# Designing a minibinder against an Xre family DNA-binding protein

The target was an Xre family DNA-binding protein from Desulfovibrionaceae, possibly a single domain of it.

Target sequence: MNAPIKHQIIHGPDGNPLYAVISWEDFEEHFEGKADEEVFIPHEVVVLNLEGDMSLIRAWREHLKLSQREVAGRMNISQPAYAKMEAKDARPRVTTLKKIADAMGIEWEQLREG

Starting binder sequence: SRRVVAVLRIPNPSGELVDILFVLTPDNRLRAYELRDGEPGRFVTVEVPDAERMSEEELVELMERIGRRYILR

In silico complex, binder last:
Amino acid sequence: MNAPIKHQIIHGPDGNPLYAVISWEDFEEHFEGKADEEVFIPHEVVVLNLEGDMSLIRAWREHLKLSQREVAGRMNISQPAYAKMEAKDARPRVTTLKKIADAMGIEWEQLREG
Amino acid sequence: SRRVVAVLRIPNPSGELVDILFVLTPDNRLRAYELRDGEPGRFVTVEVPDAERMSEEELVELMERIGRRYILR
């Protein structure tokens, strides 16, 4: 759900957060495994992306055990065109991310960095 | 099994300070929620299977990396 979580942040003397106040009902709803629309990233994908320093798109492709050729084929584009989309410094538009996610069988939000 | 609740204040690329609520639950899932005033925040869940072996410092470092990579623009 896109509704904001009501909260209050109490800051310490240095300006950093000291306490966060959230209703128990909101905490249970969003943080006890009931959030149906949360974006989930598997551990292997996080490791490949953060430790392996590869794009999130590439990390997912490798986790799913797909070749660049397979993904490009599903998208009906050339492998070199696809390779540019998953390059470390690429910044594909949302429409491109949606096409890649469809080819991988995941949600496009799972490919969004930043 | 381990449960951790933390709020970190992290600057986004434009220099704006953003508060992110992190909740680690005993099933080794770390949930990160962007706290925005009156607006929906980004919400991401990652697996952290080694959470019980991580120091507090290592866990905070991971939280910062998760926030910067998956929450902040």

Every structure and outcome described here was predicted, and none comes from a binding measurement.

## 1. Position 73

The substitution of R to N at position 73, the binder's last residue, was a predicted loss. R73 had rested against the target's terminal G114, whereas N73 lay against target E113. The shorter side chain may have suited the target's tail less well, though this exchange of neighbors explains little. The starting design was kept.

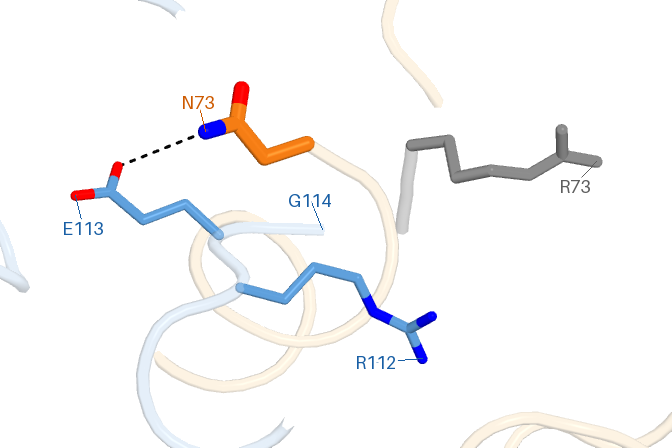
R to N at binder position 73, with the old side chain in gray, the new one in orange and target R112, E113 and G114 in blue. The close-ups each come from a single predicted structure, whose polar contacts are dashed; the text follows the consensus of the predictions, so the two can differ.

## 2. Position 42

With R to M at position 42, in the binder's fourth strand, the mutant was predicted to bind worse. R42 had leaned on target R112, despite their shared positive charge, and hydrogen-bonded to the backbone of target G114. Methionine, which has no donor in its side chain, met target V39 instead.

The binder also moved, gaining contact with target W24 and F27 but losing the salt bridge from its R3 to target E32. Arginine's hold on the tail may have outweighed any repulsion, and R42 stayed.

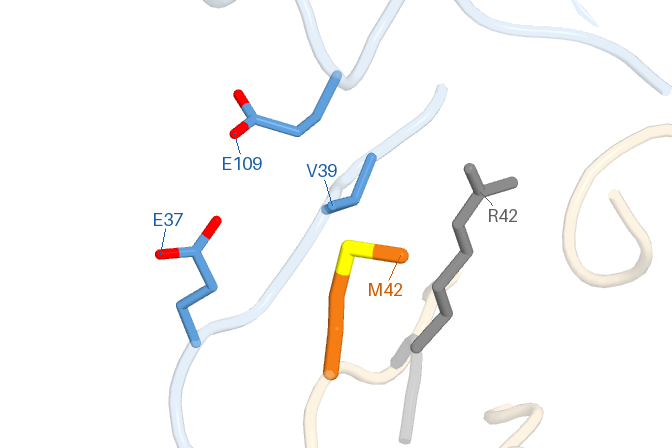
R to M at position 42 near target E37, V39 and E109, with the old binder superposed on the new pose.

## 3. Position 45

Changing T to A at position 45, in the same strand, left predicted binding about the same. Binder T45 had hydrogen-bonded to target E38 and touched both E38 and F40. A45 gave up that bond and the F40 contact but kept the backbone hydrogen bonds to target V39 and I41. This suggests that the pairing of strands mattered more than the hydroxyl. The substitution was not adopted here.

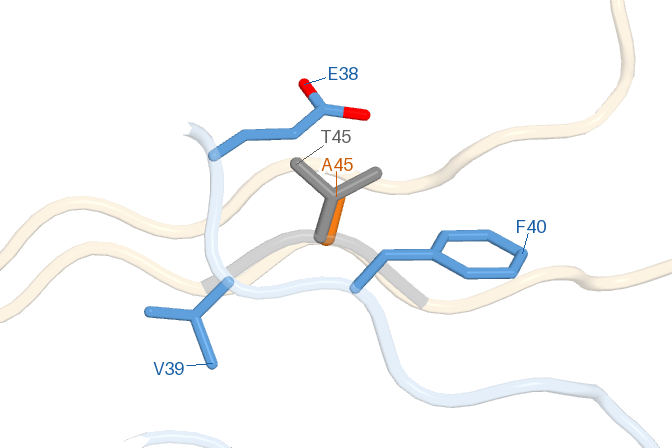
T to A at position 45 beside target E38, V39 and F40.

## 4. Position 41

G to S at position 41 made the binder less likely to bind, by the model. G41, also in the fourth strand, had no lasting partner, and S41 formed a backbone hydrogen bond with target D36. However, the binder settled differently, reaching target I22 and W24 while losing contacts with target H11, P17 and E32. The new bond apparently did not pay for that rearrangement, so glycine remained.

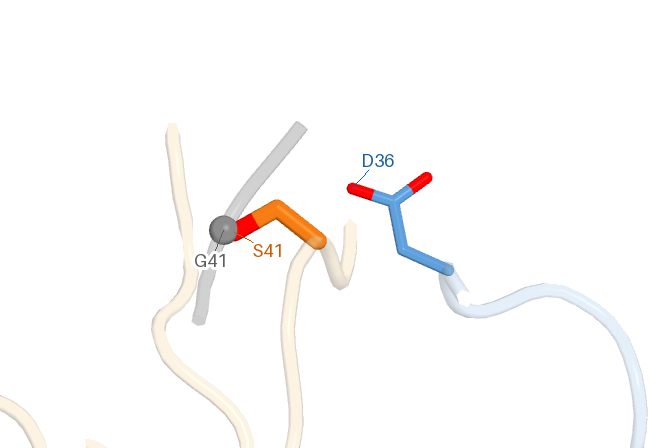
G to S at position 41 near target D36, with the old binder overlaid on the new pose.

## 5. Positions 7, 43 and 45

This mutant combined V to I at position 7, F to V at position 43 and T to A at position 45, and the result was a predicted gain. In the binder's first strand, V7 had touched target I9 and P17, whereas I7 formed a backbone hydrogen bond with target A20. Binder F43 had lain against the target's helical H30 and F31. The smaller V43 met target A35 and E38 and bonded to V39, backbone to backbone. A45 retained its strand pairing.

The binder took a new position, with its V5 against target I22 and W24. Valine and isoleucine both favor strands, so better pairing is a plausible explanation, but this mutant could not apportion the credit. It became the best design so far, with all three substitutions carried forward.

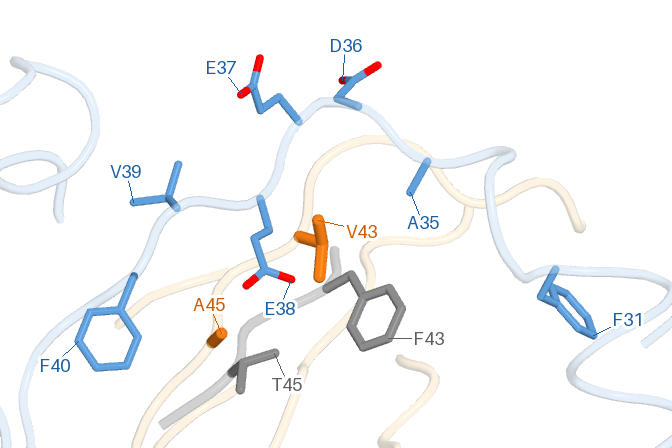
T to A at position 45 and F to V at position 43, with target F31 and the stretch from A35 to F40.

## 6. Position 72

L to F at position 72, in the binder's terminal loop, produced a large predicted loss. L72 had only grazed target G114, and F72 made a backbone hydrogen bond to it. Farther away, binder V5 lost target F27, binder T25 lost target W24, and the salt bridge between binder R36 and target D36 disappeared. The ring may have disturbed how the binder sat, although the local contacts do not explain so large an effect. Leucine was retained.

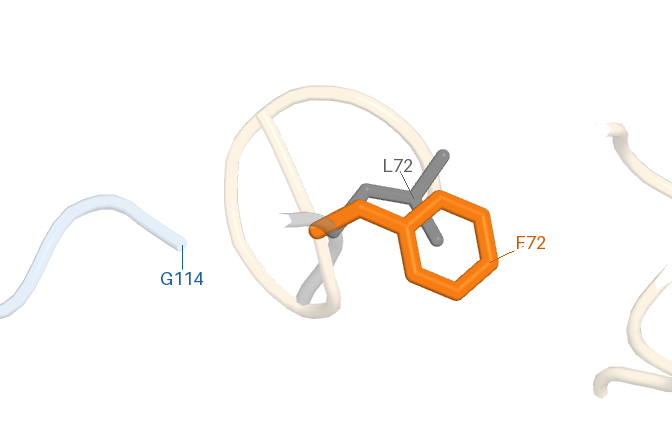
L to F at position 72 next to target G114.

## 7. Position 42

The mutant with R to S at position 42 was predicted to bind worse. Binder R42 had stood near the like-charged target R112, while S42 had no persistent contact. The backbone bond from binder I7 to target A20 was also lost, as was the contact of binder L8 with target Y19. Removing an apparent repulsion had again failed to help, and the mutant was dropped.

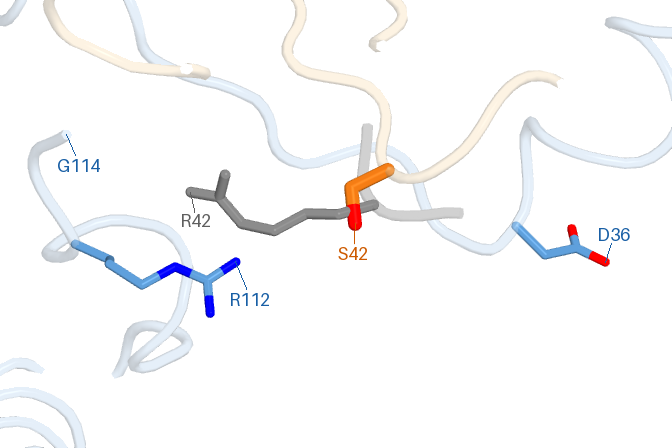
R to S at position 42, shown with target D36, R112 and G114.

## 8. Position 45

After A to Y at position 45, the design was far less likely to bind, by the model. Y45 preserved alanine's backbone bonds and its contacts with target E38 and F40, and also touched target V39. Yet binder R29 lost target F40, and binder E47 no longer rested on target H43. Since threonine and alanine had performed alike, the likely reading is that this site had room only for small side chains. Alanine stayed.

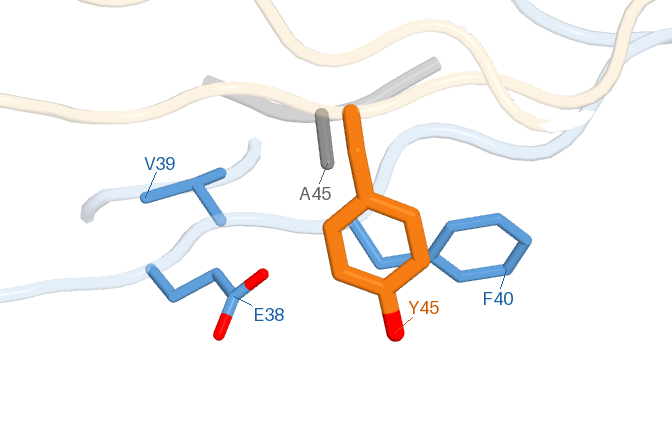
A to Y at position 45 alongside target E38, V39 and F40.

## 9. Position 62

A predicted gain followed L to H at position 62, in the binder's helix. Neither residue made a lasting contact with the target, and the only interface change noted was that binder E47 stopped resting on target H43. The contacts therefore do not explain the result, though an effect on the binder's own fold is possible. This mutant became the best design so far.

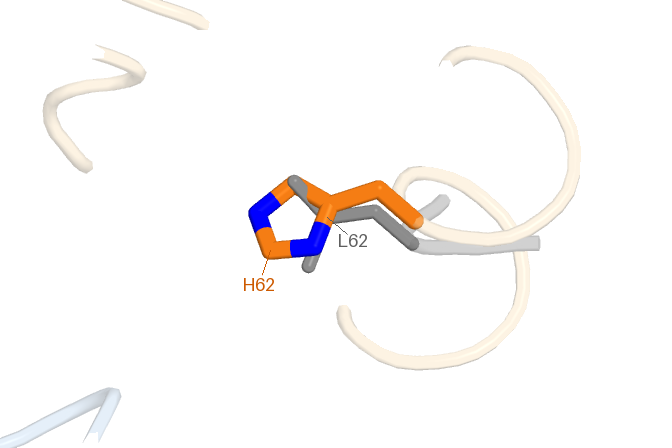
L to H at position 62, with no target residue near enough to be drawn.

## 10. Position 73

R to I at position 73 made essentially no difference to predicted binding. Binder R73 now sat near the positive target R112, and the uncharged I73 lay against target R112 and E113. Binder R69 gained a salt bridge to target E113 but lost some contact with target N49, while binder A45 lost target F40. These changes may have cancelled out, and arginine was kept.

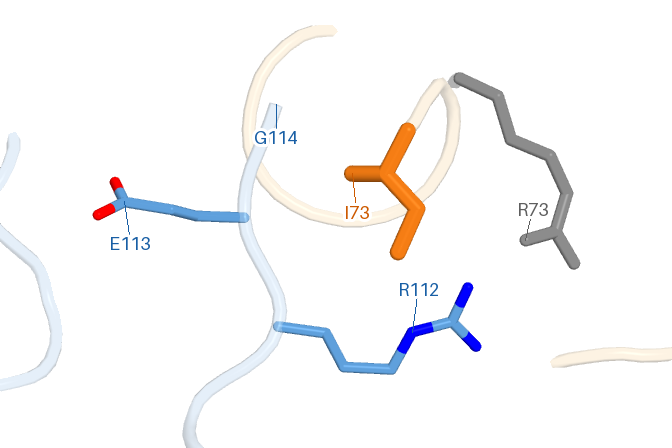
R to I at position 73 beside target R112, E113 and G114.

## 11. Position 42

R to S at position 42, now in the design carrying H62, was once more a predicted loss. Binder R42 had lain against target R112, which the short serine scarcely reached. The bond between binder I7 and target A20 vanished again, and binder V5 lost target I22. Arginine may have helped hold the binder in a way that supported these distant contacts, and it remained in place.

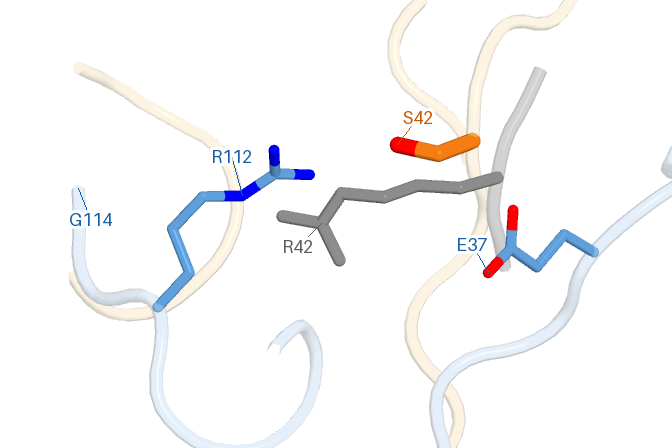
R to S at position 42, shown with target E37, R112 and G114.

## 12. Positions 3, 21 and 42

Together, R to F at position 3, L to V at position 21 and R to E at position 42 gave a mutant predicted to bind worse. F3, in the binder's opening loop, touched target W24 as arginine had. In the second strand, V21 lost the contact that the longer leucine had made with target F31. E42 met target V39 and formed a salt bridge with target R112.

Despite that charge match, the binder shifted, its V5 and V23 left target W24, and its I7 lost the bond to target A20. No single substitution can be blamed, and none was kept.

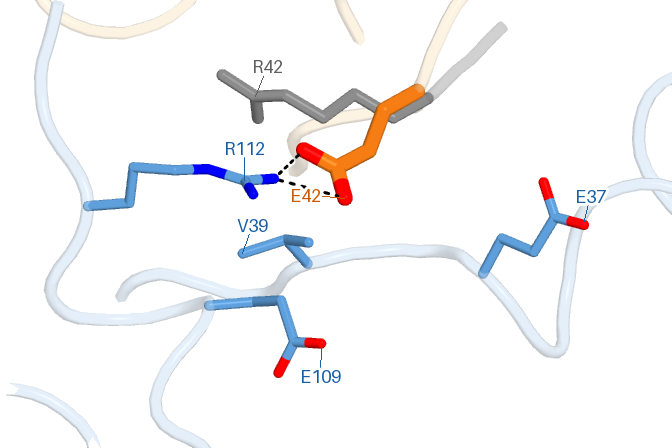
R to E at position 42 among target E37, V39, E109 and R112, with the old binder superposed on the new pose.

## 13. Position 73

By the model, R to L at position 73 left the binder less likely to bind. Leucine removed the like-charge pairing with target R112 but only brushed target E113 and G114. Isoleucine had made firmer contact and broken even, so hydrophobicity alone was evidently insufficient. The contacts give no simple rule for this position, and R73 stayed.

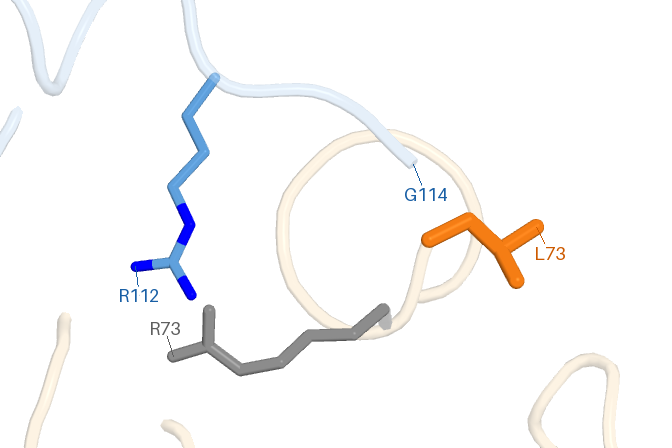
R to L at position 73 near target R112 and G114.

## 14. Position 7

Reverting I to V at position 7 brought a predicted loss. Binder V7 touched target A20 but lacked the backbone hydrogen bond that I7 had made with it. Binder V5 and V23 also lost target W24. This reversal isolated a benefit of isoleucine in this background, perhaps because its extra bulk helped seat the first strand. I7 was retained.

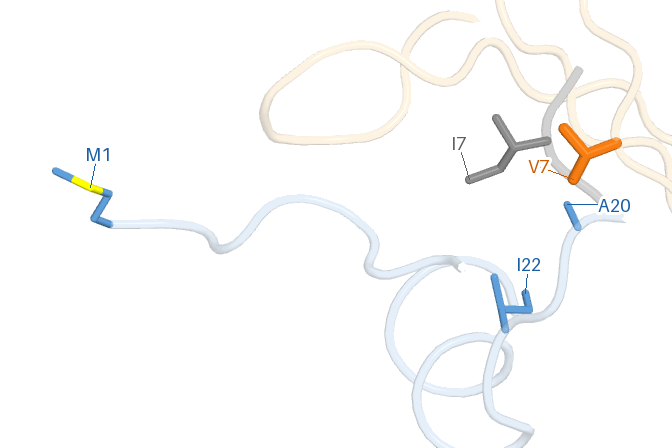
I to V at position 7 with target M1, A20 and I22.

## 15. Position 41

Tried on the best design so far, G to S at position 41 was predicted to bind better. Binder G41 already had a backbone hydrogen bond to target D36. S41 kept it and extended the pairing to target E37, while binder V44 gained contact with target V39.

The same substitution had been unfavorable in the starting design, where it came with a change of pose. Here the strand was already aligned, and serine, being less flexible than glycine, may have steadied it. The mutant became the best design so far.

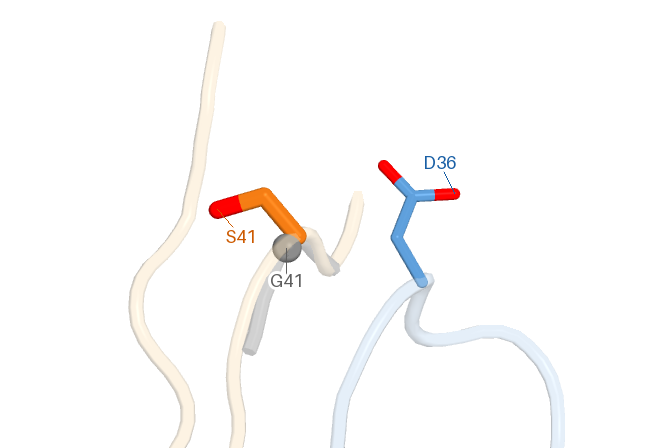
G to S at position 41 beside target D36.

## 16. Position 25

With T to M at position 25, in the binder's second strand, the design was less likely to bind, by the model. Both side chains lay against target W24, so the contacts offer no explanation. Threonine's branched shape may have suited the strand better than flexible methionine, and T25 was kept.

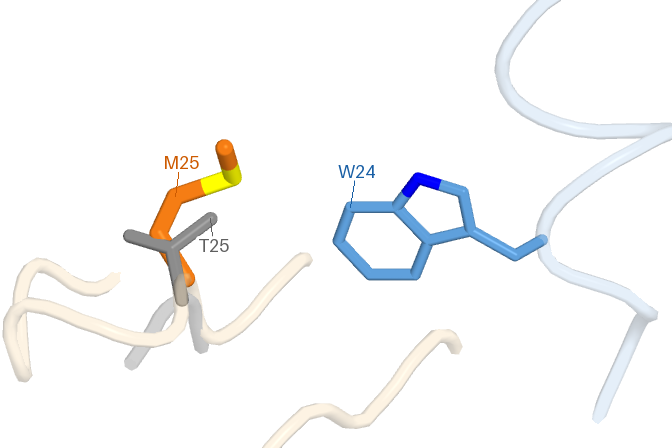
T to M at position 25 next to target W24.

## 17. Positions 3, 19 and 40

R to Q at position 3, D to Y at position 19 and P to W at position 40 together caused a large predicted loss. Binder Q3 only skimmed target W24, where arginine had rested. Position 19, in the second strand, had no regular partner before or after. In the fourth strand, P40 had fitted against target F31, K34 and A35, whereas W40 touched only F31.

Neighboring binder S41 lost its backbone bonds to target D36 and E37. Tryptophan may have displaced that end of the strand, but it was not tested alone. All three substitutions were discarded.

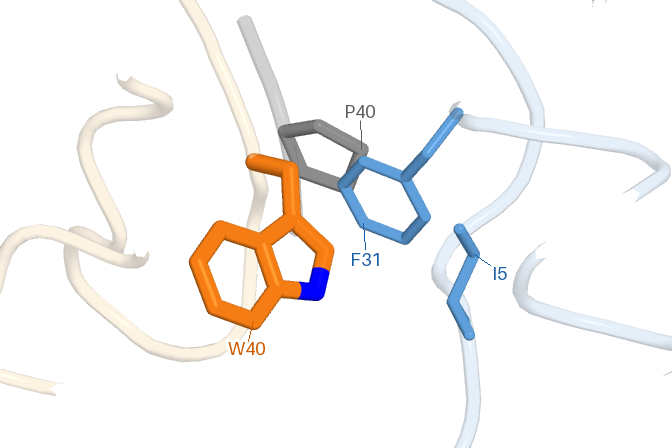
P to W at position 40 with target I5 and F31, the old binder overlaid on the new pose.

## What the predictions favor

The best design overall was mutant 15, which carried I7, S41, V43, A45 and H62. It was predicted to bind far better than the starting design, with a confidently modelled interface.

Final binder sequence: SRRVVAILRIPNPSGELVDILFVLTPDNRLRAYELRDGEPSRVVAVEVPDAERMSEEELVEHMERIGRRYILR

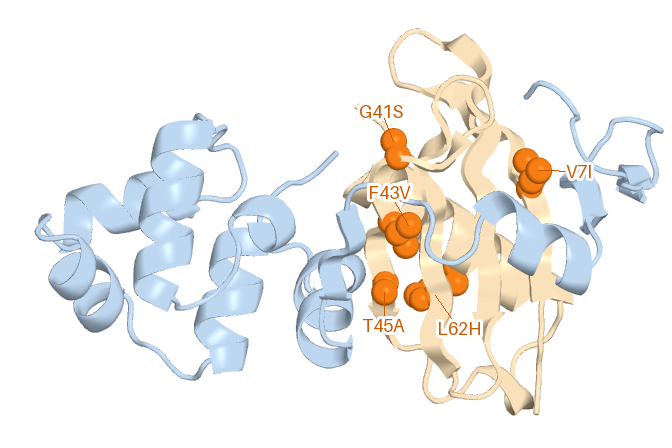
The final complex, with the target in pale blue, the binder in pale orange and the side chains that differ from the start as orange spheres.

The predictions favored a binder whose fourth strand paired with the target from D36 to I41. Small or strand-forming residues suited this stretch: serine at 41 once the strand was aligned, valine at 43, and alanine or threonine at 45. Isoleucine at binder position 7 supported further backbone pairing with target A20.

Nonpolar binder residues V5, L21, V23 and L35, together with Y33 and P40, covered the target's aromatic patch of W24, F27 and F31. From the binder's helix, R65 formed a salt bridge with target E51, while R69 and Y70 hydrogen-bonded to target N49, although these positions were never varied. The model also preferred arginine at 42 despite the nearby target R112, and histidine at 62 for reasons the contacts did not reveal.

The predictions argued against large rings at binder positions 45 and 72, methionine at 25, and asparagine or leucine at 73, with tryptophan at 40 also suspect. Above all, they disfavored winning a local bond or charge match at the expense of the strand pairing and the cover over the target's aromatic patch.